Recognition of a DUF86 protein by a nanobody

The target, a DUF86 domain-containing protein from Faecalibacillus intestinalis: MKKIINDDKVLYKMVEYIKDVKEYTFDCNKEEFLEDKKTQDATVKKIELLGEMVSRLSDGFKLEHNEIQWREIKGLRNVAVHQYDSVSMEDIWDMVQEDVPTLNSALCKILEQEYEYDMRECK

The starting binder, a nanobody: QVQLVESGGGVVQTGDSLMLSCTVSGHTSGIYAAGWFRQTPRKQREFVAAITVASGDTIYGNSVKGRFTVSRDNAKNMVYLRMNSLKPEDTAVYFCAVTERMVFVLNLAERYKYWGQGTQVTVSS

Backbone model:
């Protein structure tokens, strides 16, 4: 049986993983990312950890915030397994540039508004 | 290219119901979700509702929960918004929009690539 998990602590950890992804890809362009195996591996690892954290959120929390596509985010936990049949490094780059920031903003807003965290540095 | 055309707007009374339709045409194979947004002159564009294509999951803005229902007919490429218990504050131009690719957050207008021209809904006191 699963223990009750503090959803706010799970969200905060997700924001920390996103911060790592942002730091790893700071100052690189798409061409540099596609040629940098170390940065690719580090980024993919954090994206997988981000997806794994979804399993730790309560069902009630996920229903309350269903504007966030938890099923799709949870799927990220297996991104390395799917790299040669469905997910390319171009797809990862696009996700990091376009989708990850909007997820970050949504998570930070929840932490600020519902749990009163100080998320002034969240961007 | 994707084109969207809304229809079904009009002038109604407080407490009335109205159904909006959105015809989606063009290269629709990449669409992940369809959403409804609304705009008044004094406010930013407000999220109303969205529905995912494959799973049919629905999301609603807080101001319309329990009153509005979003649905889709995939065979006809139609998206619908049934609006019940209408109030004067529901008066707005209503826009249909679609996302081109999977997105993680469905209530953000910047994630929607293709937009219709809008249809006016006016709710009289």
């Amino acid at each position: 049986m699963k223990k009750i998990i503090n959803d706010d602590k799970v969200l905060y950890k997700m924001v920390e993983y996103i911060k790592d992804v942002k730091e790893y890809t700071f100052d690189c362009n798409k061409e540099e990312f596609l040629e940098d195996k170390k940065t690719q591996d580090a980024t993919v690892k954090k994206i997988e950890l981000l997806g794994e954290m979804v399993s730790r959120l309560s069902d009630g929390f996920k229903l309350e915030h269903n504007e966030i596509q938890w099923r799709e985010i949870k799927g990220l936990r297996n991104v390395a397994v799917h790299q040669y049949d469905s997910v390319s490094m171009e797809d990862i780059w696009d996700m990091v540039q376009e989708d990850v920031p909007t997820l970050n903003s949504a998570l930070c807003k929840i932490l600020e508004q519902e749990y009163e965290y100080d998320m002034r540095e969240c961007k | 290219q994707v084109q969207l055309v809304e229809s079904g707007g009009g002038v109604v009374q407080t407490g009335d119901s109205l159904m909006l339709s959105c015809t989606v045409s063009g290269h629709t194979s990449g669409i992940y979700a369809a959403g409804w947004f609304r705009q008044t002159p004094r406010k930013q564009r407000e999220f109303v509702a969205a529905i995912t294509v494959a799973s049919g999951d629905t999301i609603y803005g807080n101001s319309v929960k329990g009153r509005f229902t979003v649905s889709r007919d995939n065979a006809k490429n139609m998206v619908y918004l049934r609006m019940n218990s209408l109030k004067p504050e529901d008066t707005a131009v209503y826009f249909c929009a679609v996302t081109e690719r999977m997105v993680f957050v469905l209530n953000l207008a910047e994630r929607y690539k293709y937009w219709g021209q809008g249809t006016q809904v006016t709710v009289s006191s």

The site comprised a target loop, N66 to Q69, and helical residues from R71 to L76 and from M95 to A106, where acidic and hydrophobic side chains lay together. All three binder loops, CDR1 to CDR3, reached it. Numbering is sequential along each chain. Each candidate was made by editing the template, the best binder so far. All structures and effects on binding were computed, not measured, and may be mistaken.

1. The first edit was S to T at position 55 in CDR2, where serine grazed target R71. The predicted effect was neutral, and the template was retained. Threonine stayed just as peripheral, so its extra methyl group probably had little to engage.

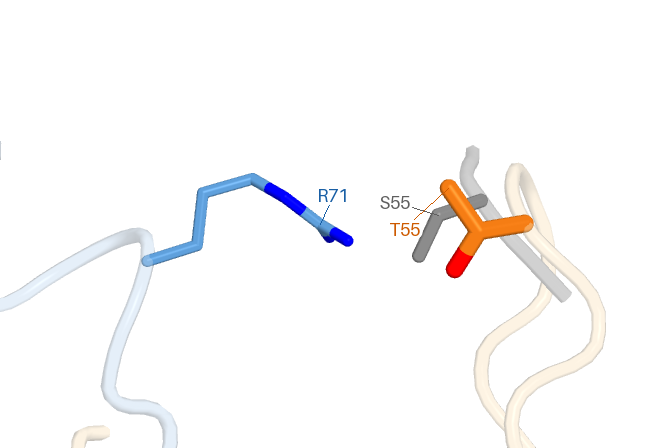
S to T at position 55 beside target R71, with the old side chain gray, the new one orange and target residues blue. These views use one predicted model apiece and draw its polar contacts as dashes; the text counts only contacts that most of the models share.

2. In CDR3, L to V at position 108 shortened a side chain that rested on target T102. By the model, this candidate was more likely to bind, and it became the template. Valine only brushed that threonine, and binder R111 lost its hydrogen bond to the backbone of target E98. The contacts did not explain the gain.

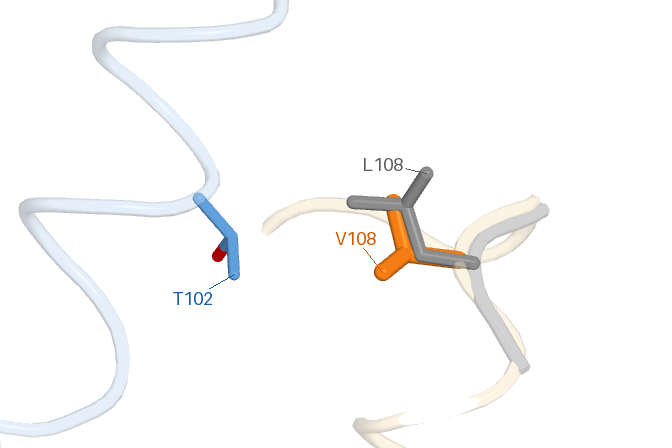
L to V at position 108, with target T102.

3. T to P at position 52 accompanied R to Y at position 111. The threonine had skimmed target Q69; the arginine had touched target E98 and T102 and formed a salt bridge with D99. The predicted effect was negative. Tyrosine kept only target T102, while binder S55 lost a hydrogen bond to target R71 and binder V105 left target L103. Either edit could have been responsible.

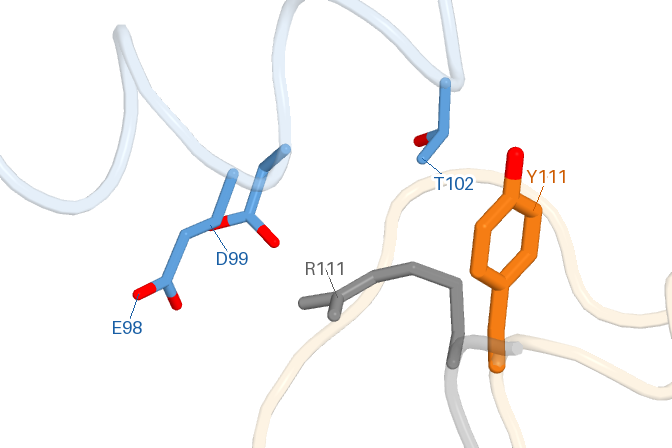
R to Y at position 111, with target E98, D99 and T102.

4. This candidate combined M to F at position 102 and L to F at position 106. Methionine had lain against target E72, and leucine against target Q69, with a backbone hydrogen bond to E67. The predicted effect was strongly negative. The model found no reliable placement, leaving crowding by the rings as only a conjecture.

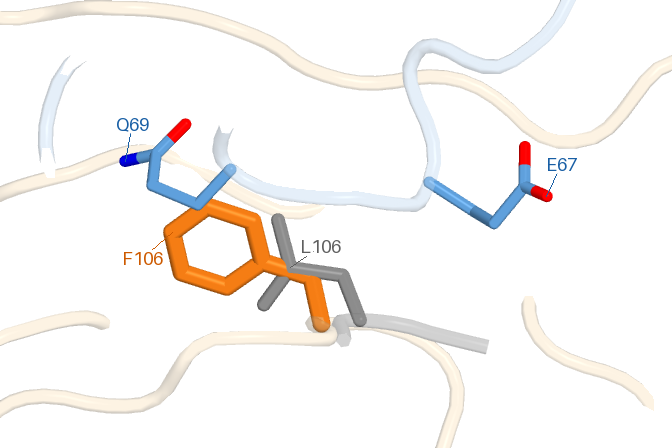
L to F at position 106, with target E67 and Q69.

5. CDR2 received T to E at position 58 and I to V at position 59. The threonine backbone had hydrogen-bonded to target N66, and isoleucine had touched target N66 and E67. The predicted effect was positive, and both edits entered the template. The same contacts persisted, offering no clear reason.

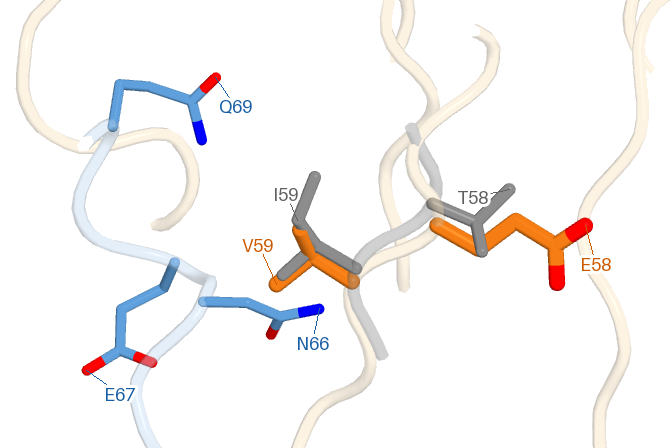
T to E at position 58 and I to V at position 59, with target N66, E67 and Q69.

6. M to P at position 102 came with R to Q at position 111. Methionine had contacted target E72, and arginine target E98, D99 and T102. Binding became more likely, by the model, and both edits were carried forward. Proline held the methionine's contact, glutamine kept only target T102, and binder Y32 settled against target Q69. The salt bridge from position 111 appeared dispensable, and proline may have steadied CDR3.

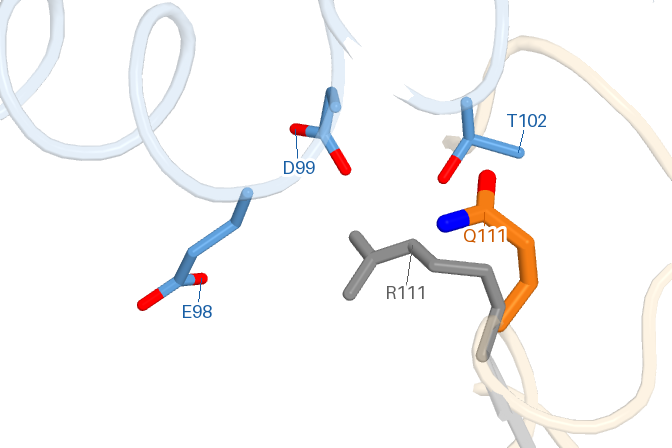
R to Q at position 111, with target E98, D99 and T102.

7. The edits were F to A at position 104 and L to V at position 106. The ring had nestled among target E72, I73, L76, M95, D99 and L103; leucine had met target E67 and Q69. The model judged binding less likely. Both positions kept their backbone hydrogen bonds and valine touched the leucine's partners, but alanine lost the ring's packing, the likelier cause.

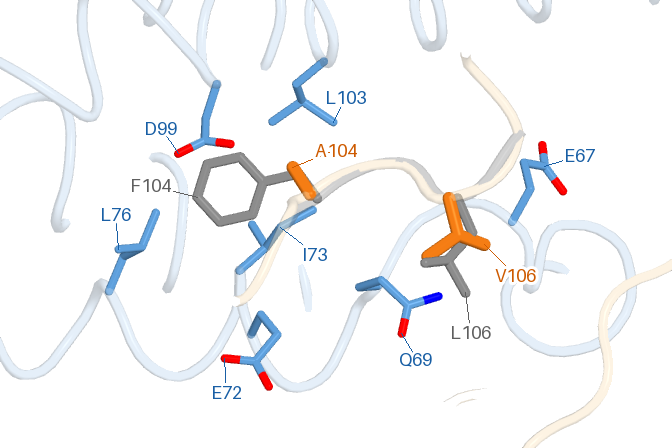
F to A at position 104 and L to V at position 106, with target E67, Q69, E72, I73, L76, D99 and L103.

8. V to A at position 103 was paired with L to R at position 106. Valine had grazed target Q69 and E72, and leucine had lain along target E67 and Q69. The predicted effect was sharply negative. Both new residues gained hydrogen bonds to the target loop, yet binder Y32 and P102 lost their packing against target E72. The added bonds apparently could not compensate.

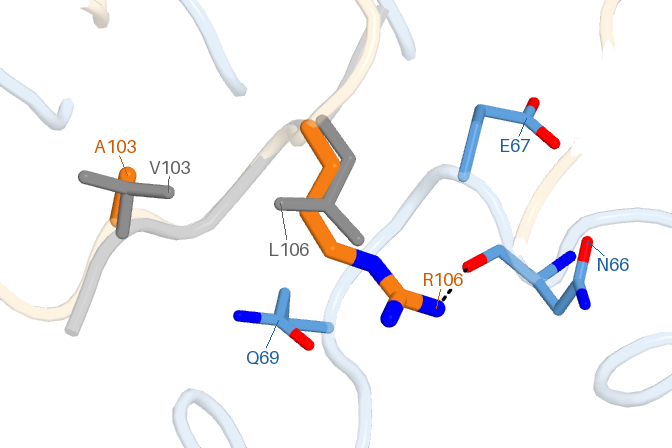
V to A at position 103 and L to R at position 106, with target N66, E67 and Q69.

9. Y to L at position 32, in CDR1, joined R to S at position 101, in CDR3. Tyrosine had hydrogen-bonded to target Q69 and leaned on it and E72; arginine by now formed salt bridges with target E98 and D99. By the model, binding was far less likely. Neither replacement held a lasting contact, and binder P102 left target E72. Both edits plausibly contributed.

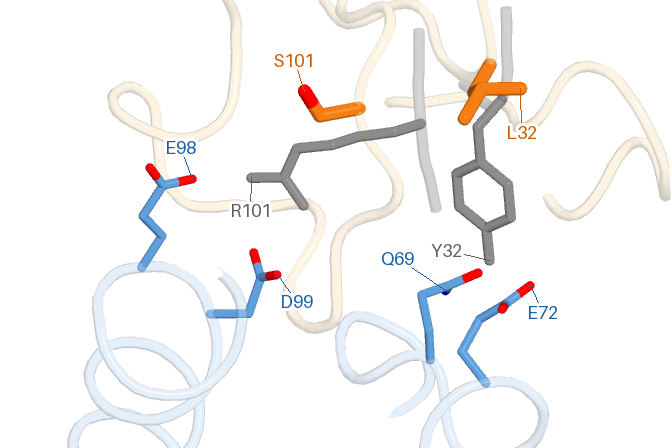
Y to L at position 32 and R to S at position 101, with target Q69, E72, E98 and D99.

10. R to W at position 101 and F to I at position 104 replaced the partner of target E98 and D99 and the ring in the hydrophobic patch. A large negative effect was predicted. Tryptophan found no stable partner, and isoleucine missed target L76 and M95, suggesting losses of both charge pairing and reach.

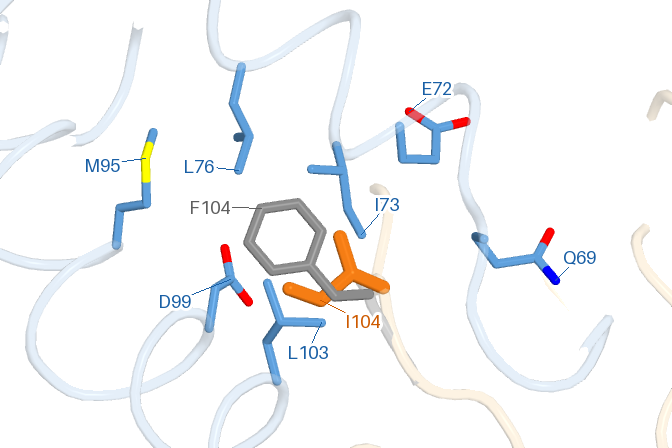
F to I at position 104, with target Q69, E72, I73, L76, M95, D99 and L103.

11. F to A at position 104 was made alone, replacing the ring that met target I73, L76, M95 and their neighbors. The predicted effect was negative. Alanine retained only the backbone hydrogen bond with target Q69, which pointed to the value of the ring's packing.

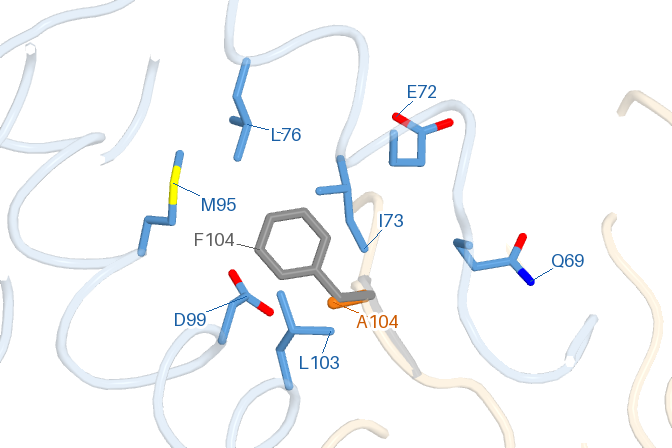
F to A at position 104, with target Q69, E72, I73, L76, M95, D99 and L103.

12. Y to V at position 32 came with R to Y at position 101. The old tyrosine had engaged target Q69 and E72, and arginine target E98 and D99. This candidate was less likely to bind, by the model. Valine made no persistent contact, and the new tyrosine merely skimmed target E72. A neutral ring presumably could not replace the positive charge.

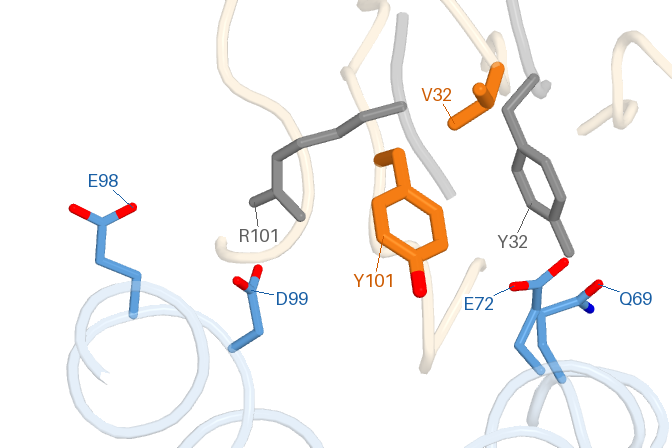
Y to V at position 32 and R to Y at position 101, with target Q69, E72, E98 and D99.

13. F to Y at position 104 and L to E at position 106 altered the ring in the hydrophobic patch and the leucine against target Q69. The predicted effect was strongly negative. Tyrosine lost target M95 and L103, glutamate lay against target E67, and binder Y32 and E58 lost their hydrogen bonds. A hydroxyl in nonpolar surroundings and adjacent negative charges were both possible costs.

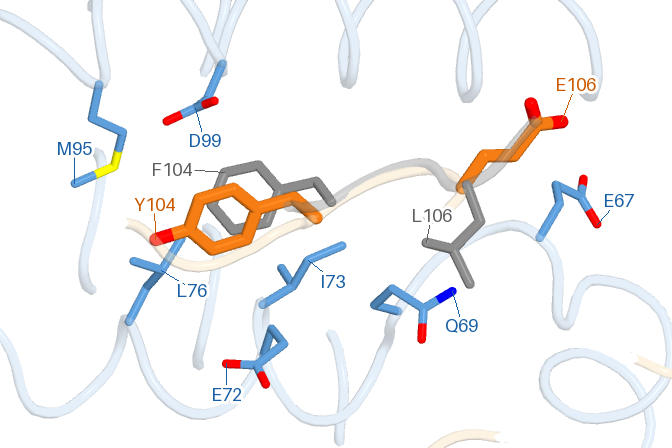
F to Y at position 104 and L to E at position 106, with target E67, Q69, E72, I73, L76, M95 and D99.

14. F to A at position 104 was combined with Q to Y at position 111. Phenylalanine had covered the hydrophobic patch, and glutamine had touched target T102. The model rated binding much less likely. Alanine lost the patch, although tyrosine hydrogen-bonded to target D99 and T102. The decline exceeded that for alanine alone, suggesting that tyrosine carried a cost its contacts did not reveal.

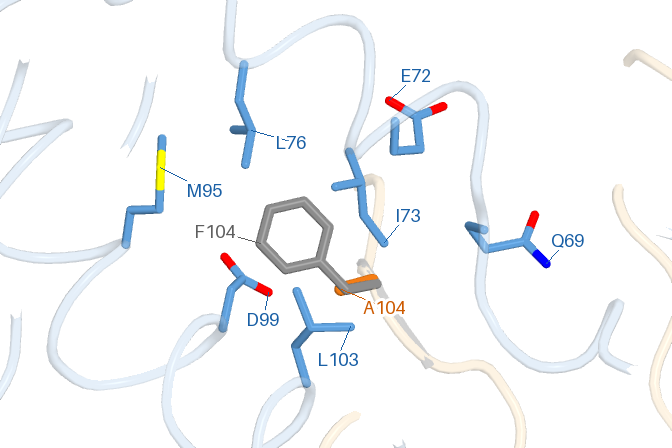
F to A at position 104, with target Q69, E72, I73, L76, M95, D99 and L103.

15. Y to L at position 32 and F to Y at position 104 changed the rings facing target Q69 and the hydrophobic patch, respectively. The predicted effect was heavily negative. Leucine kept no regular contact, and the new tyrosine missed target L76, M95 and L103, perhaps because its hydroxyl resisted burial.

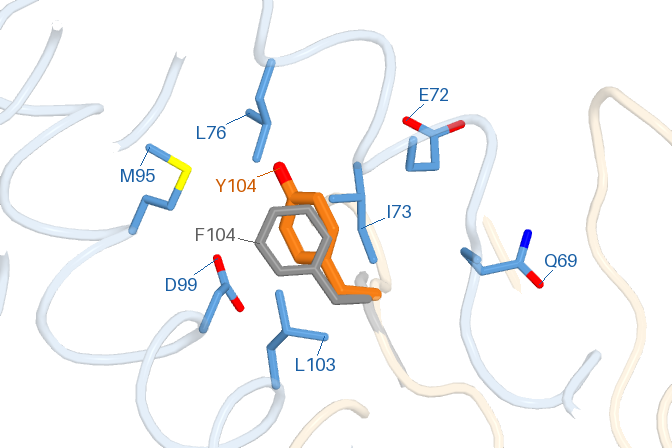
F to Y at position 104, with target Q69, E72, I73, L76, M95, D99 and L103.

16. Y to M at position 32 accompanied T to V at position 52. Tyrosine had engaged target Q69 and E72, while threonine had only brushed Q69. A negative effect was predicted. Valine remained marginal, methionine had no settled contact, and binder R101 lost its salt bridge with target E98. Removal of the tyrosine seemed the likelier cause.

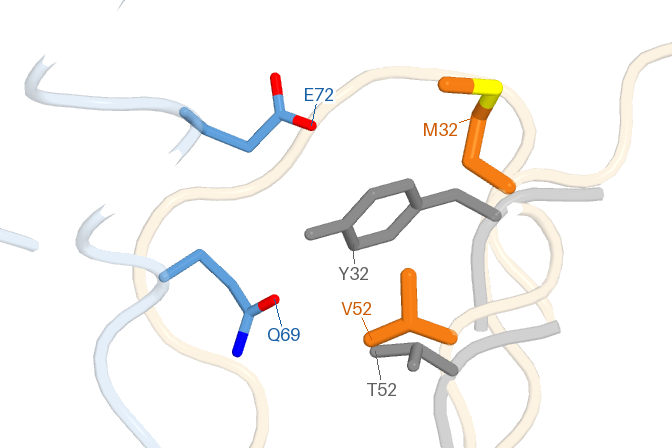
Y to M at position 32 and T to V at position 52, with target Q69 and E72.

17. N to S at position 107 shortened a CDR3 residue lying against target E67. By the model, binding was about as likely as before, and the template stood. Serine preserved the contact, so a smaller polar group apparently sufficed.

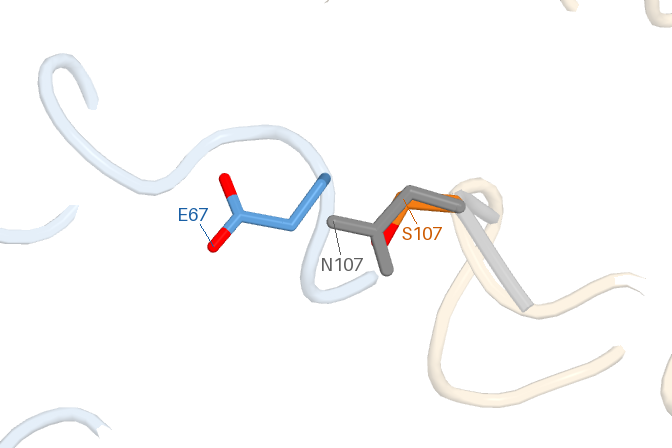
N to S at position 107, with target E67.

18. P to M at position 102 restored the original residue beside target E72, while F to A at position 104 replaced the ring in the hydrophobic patch. The predicted effect was strongly negative. Methionine kept the proline's contact; alanine gained a backbone hydrogen bond to target D99 but packed only against target L103. The fall exceeded that for alanine alone, consistent with proline helping to shape the loop.

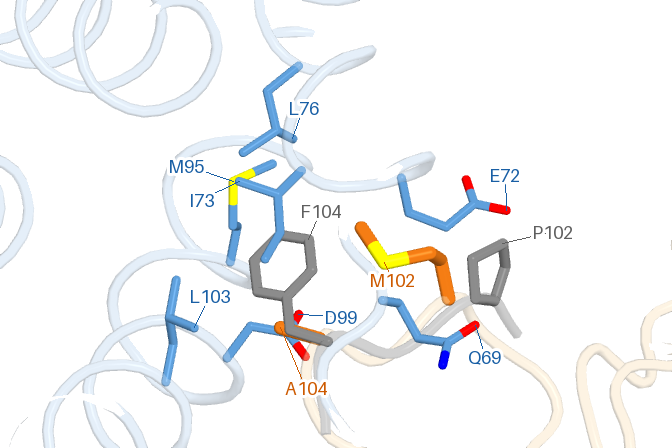
P to M at position 102 and F to A at position 104, with target Q69, E72, I73, L76, M95, D99 and L103.

The best design was candidate 6, carrying binder E58, V59, P102, V108 and Q111. By the model, it was far more likely to bind than the starting nanobody, and its interface was predicted with confidence.

Its sequence: QVQLVESGGGVVQTGDSLMLSCTVSGHTSGIYAAGWFRQTPRKQREFVAAITVASGDEVYGNSVKGRFTVSRDNAKNMVYLRMNSLKPEDTAVYFCAVTERPVFVLNVAEQYKYWGQGTQVTVSS

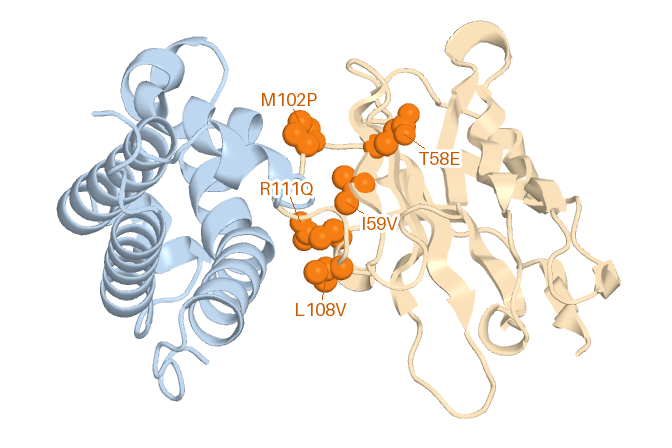
The final complex, with the target pale blue, the binder pale orange and side chains that differ from the start as orange spheres.

The predictions favored a binder with phenylalanine at position 104, covering target I73, L76, M95 and L103, and with the backbones of positions 104 and 106 bonded to target Q69 and E67. Around this core they favored tyrosine at position 32 for target Q69 and E72, arginine at 101 for target E98 and D99, proline at 102 and leucine at 106, although these preferences came from paired edits. Valine was preferred to leucine at 108, the edits at 58, 59 and 111 were favored only as parts of pairs, and positions 55 and 107 tolerated small polar exchanges. The predictions argued against shrinking the ring at 104 or giving it a hydroxyl, and against candidates with an aliphatic residue at 32, no positive charge at 101, a charged or aromatic residue at 106, or tyrosine at 111. Extra hydrogen bonds did not make up for lost packing in these models.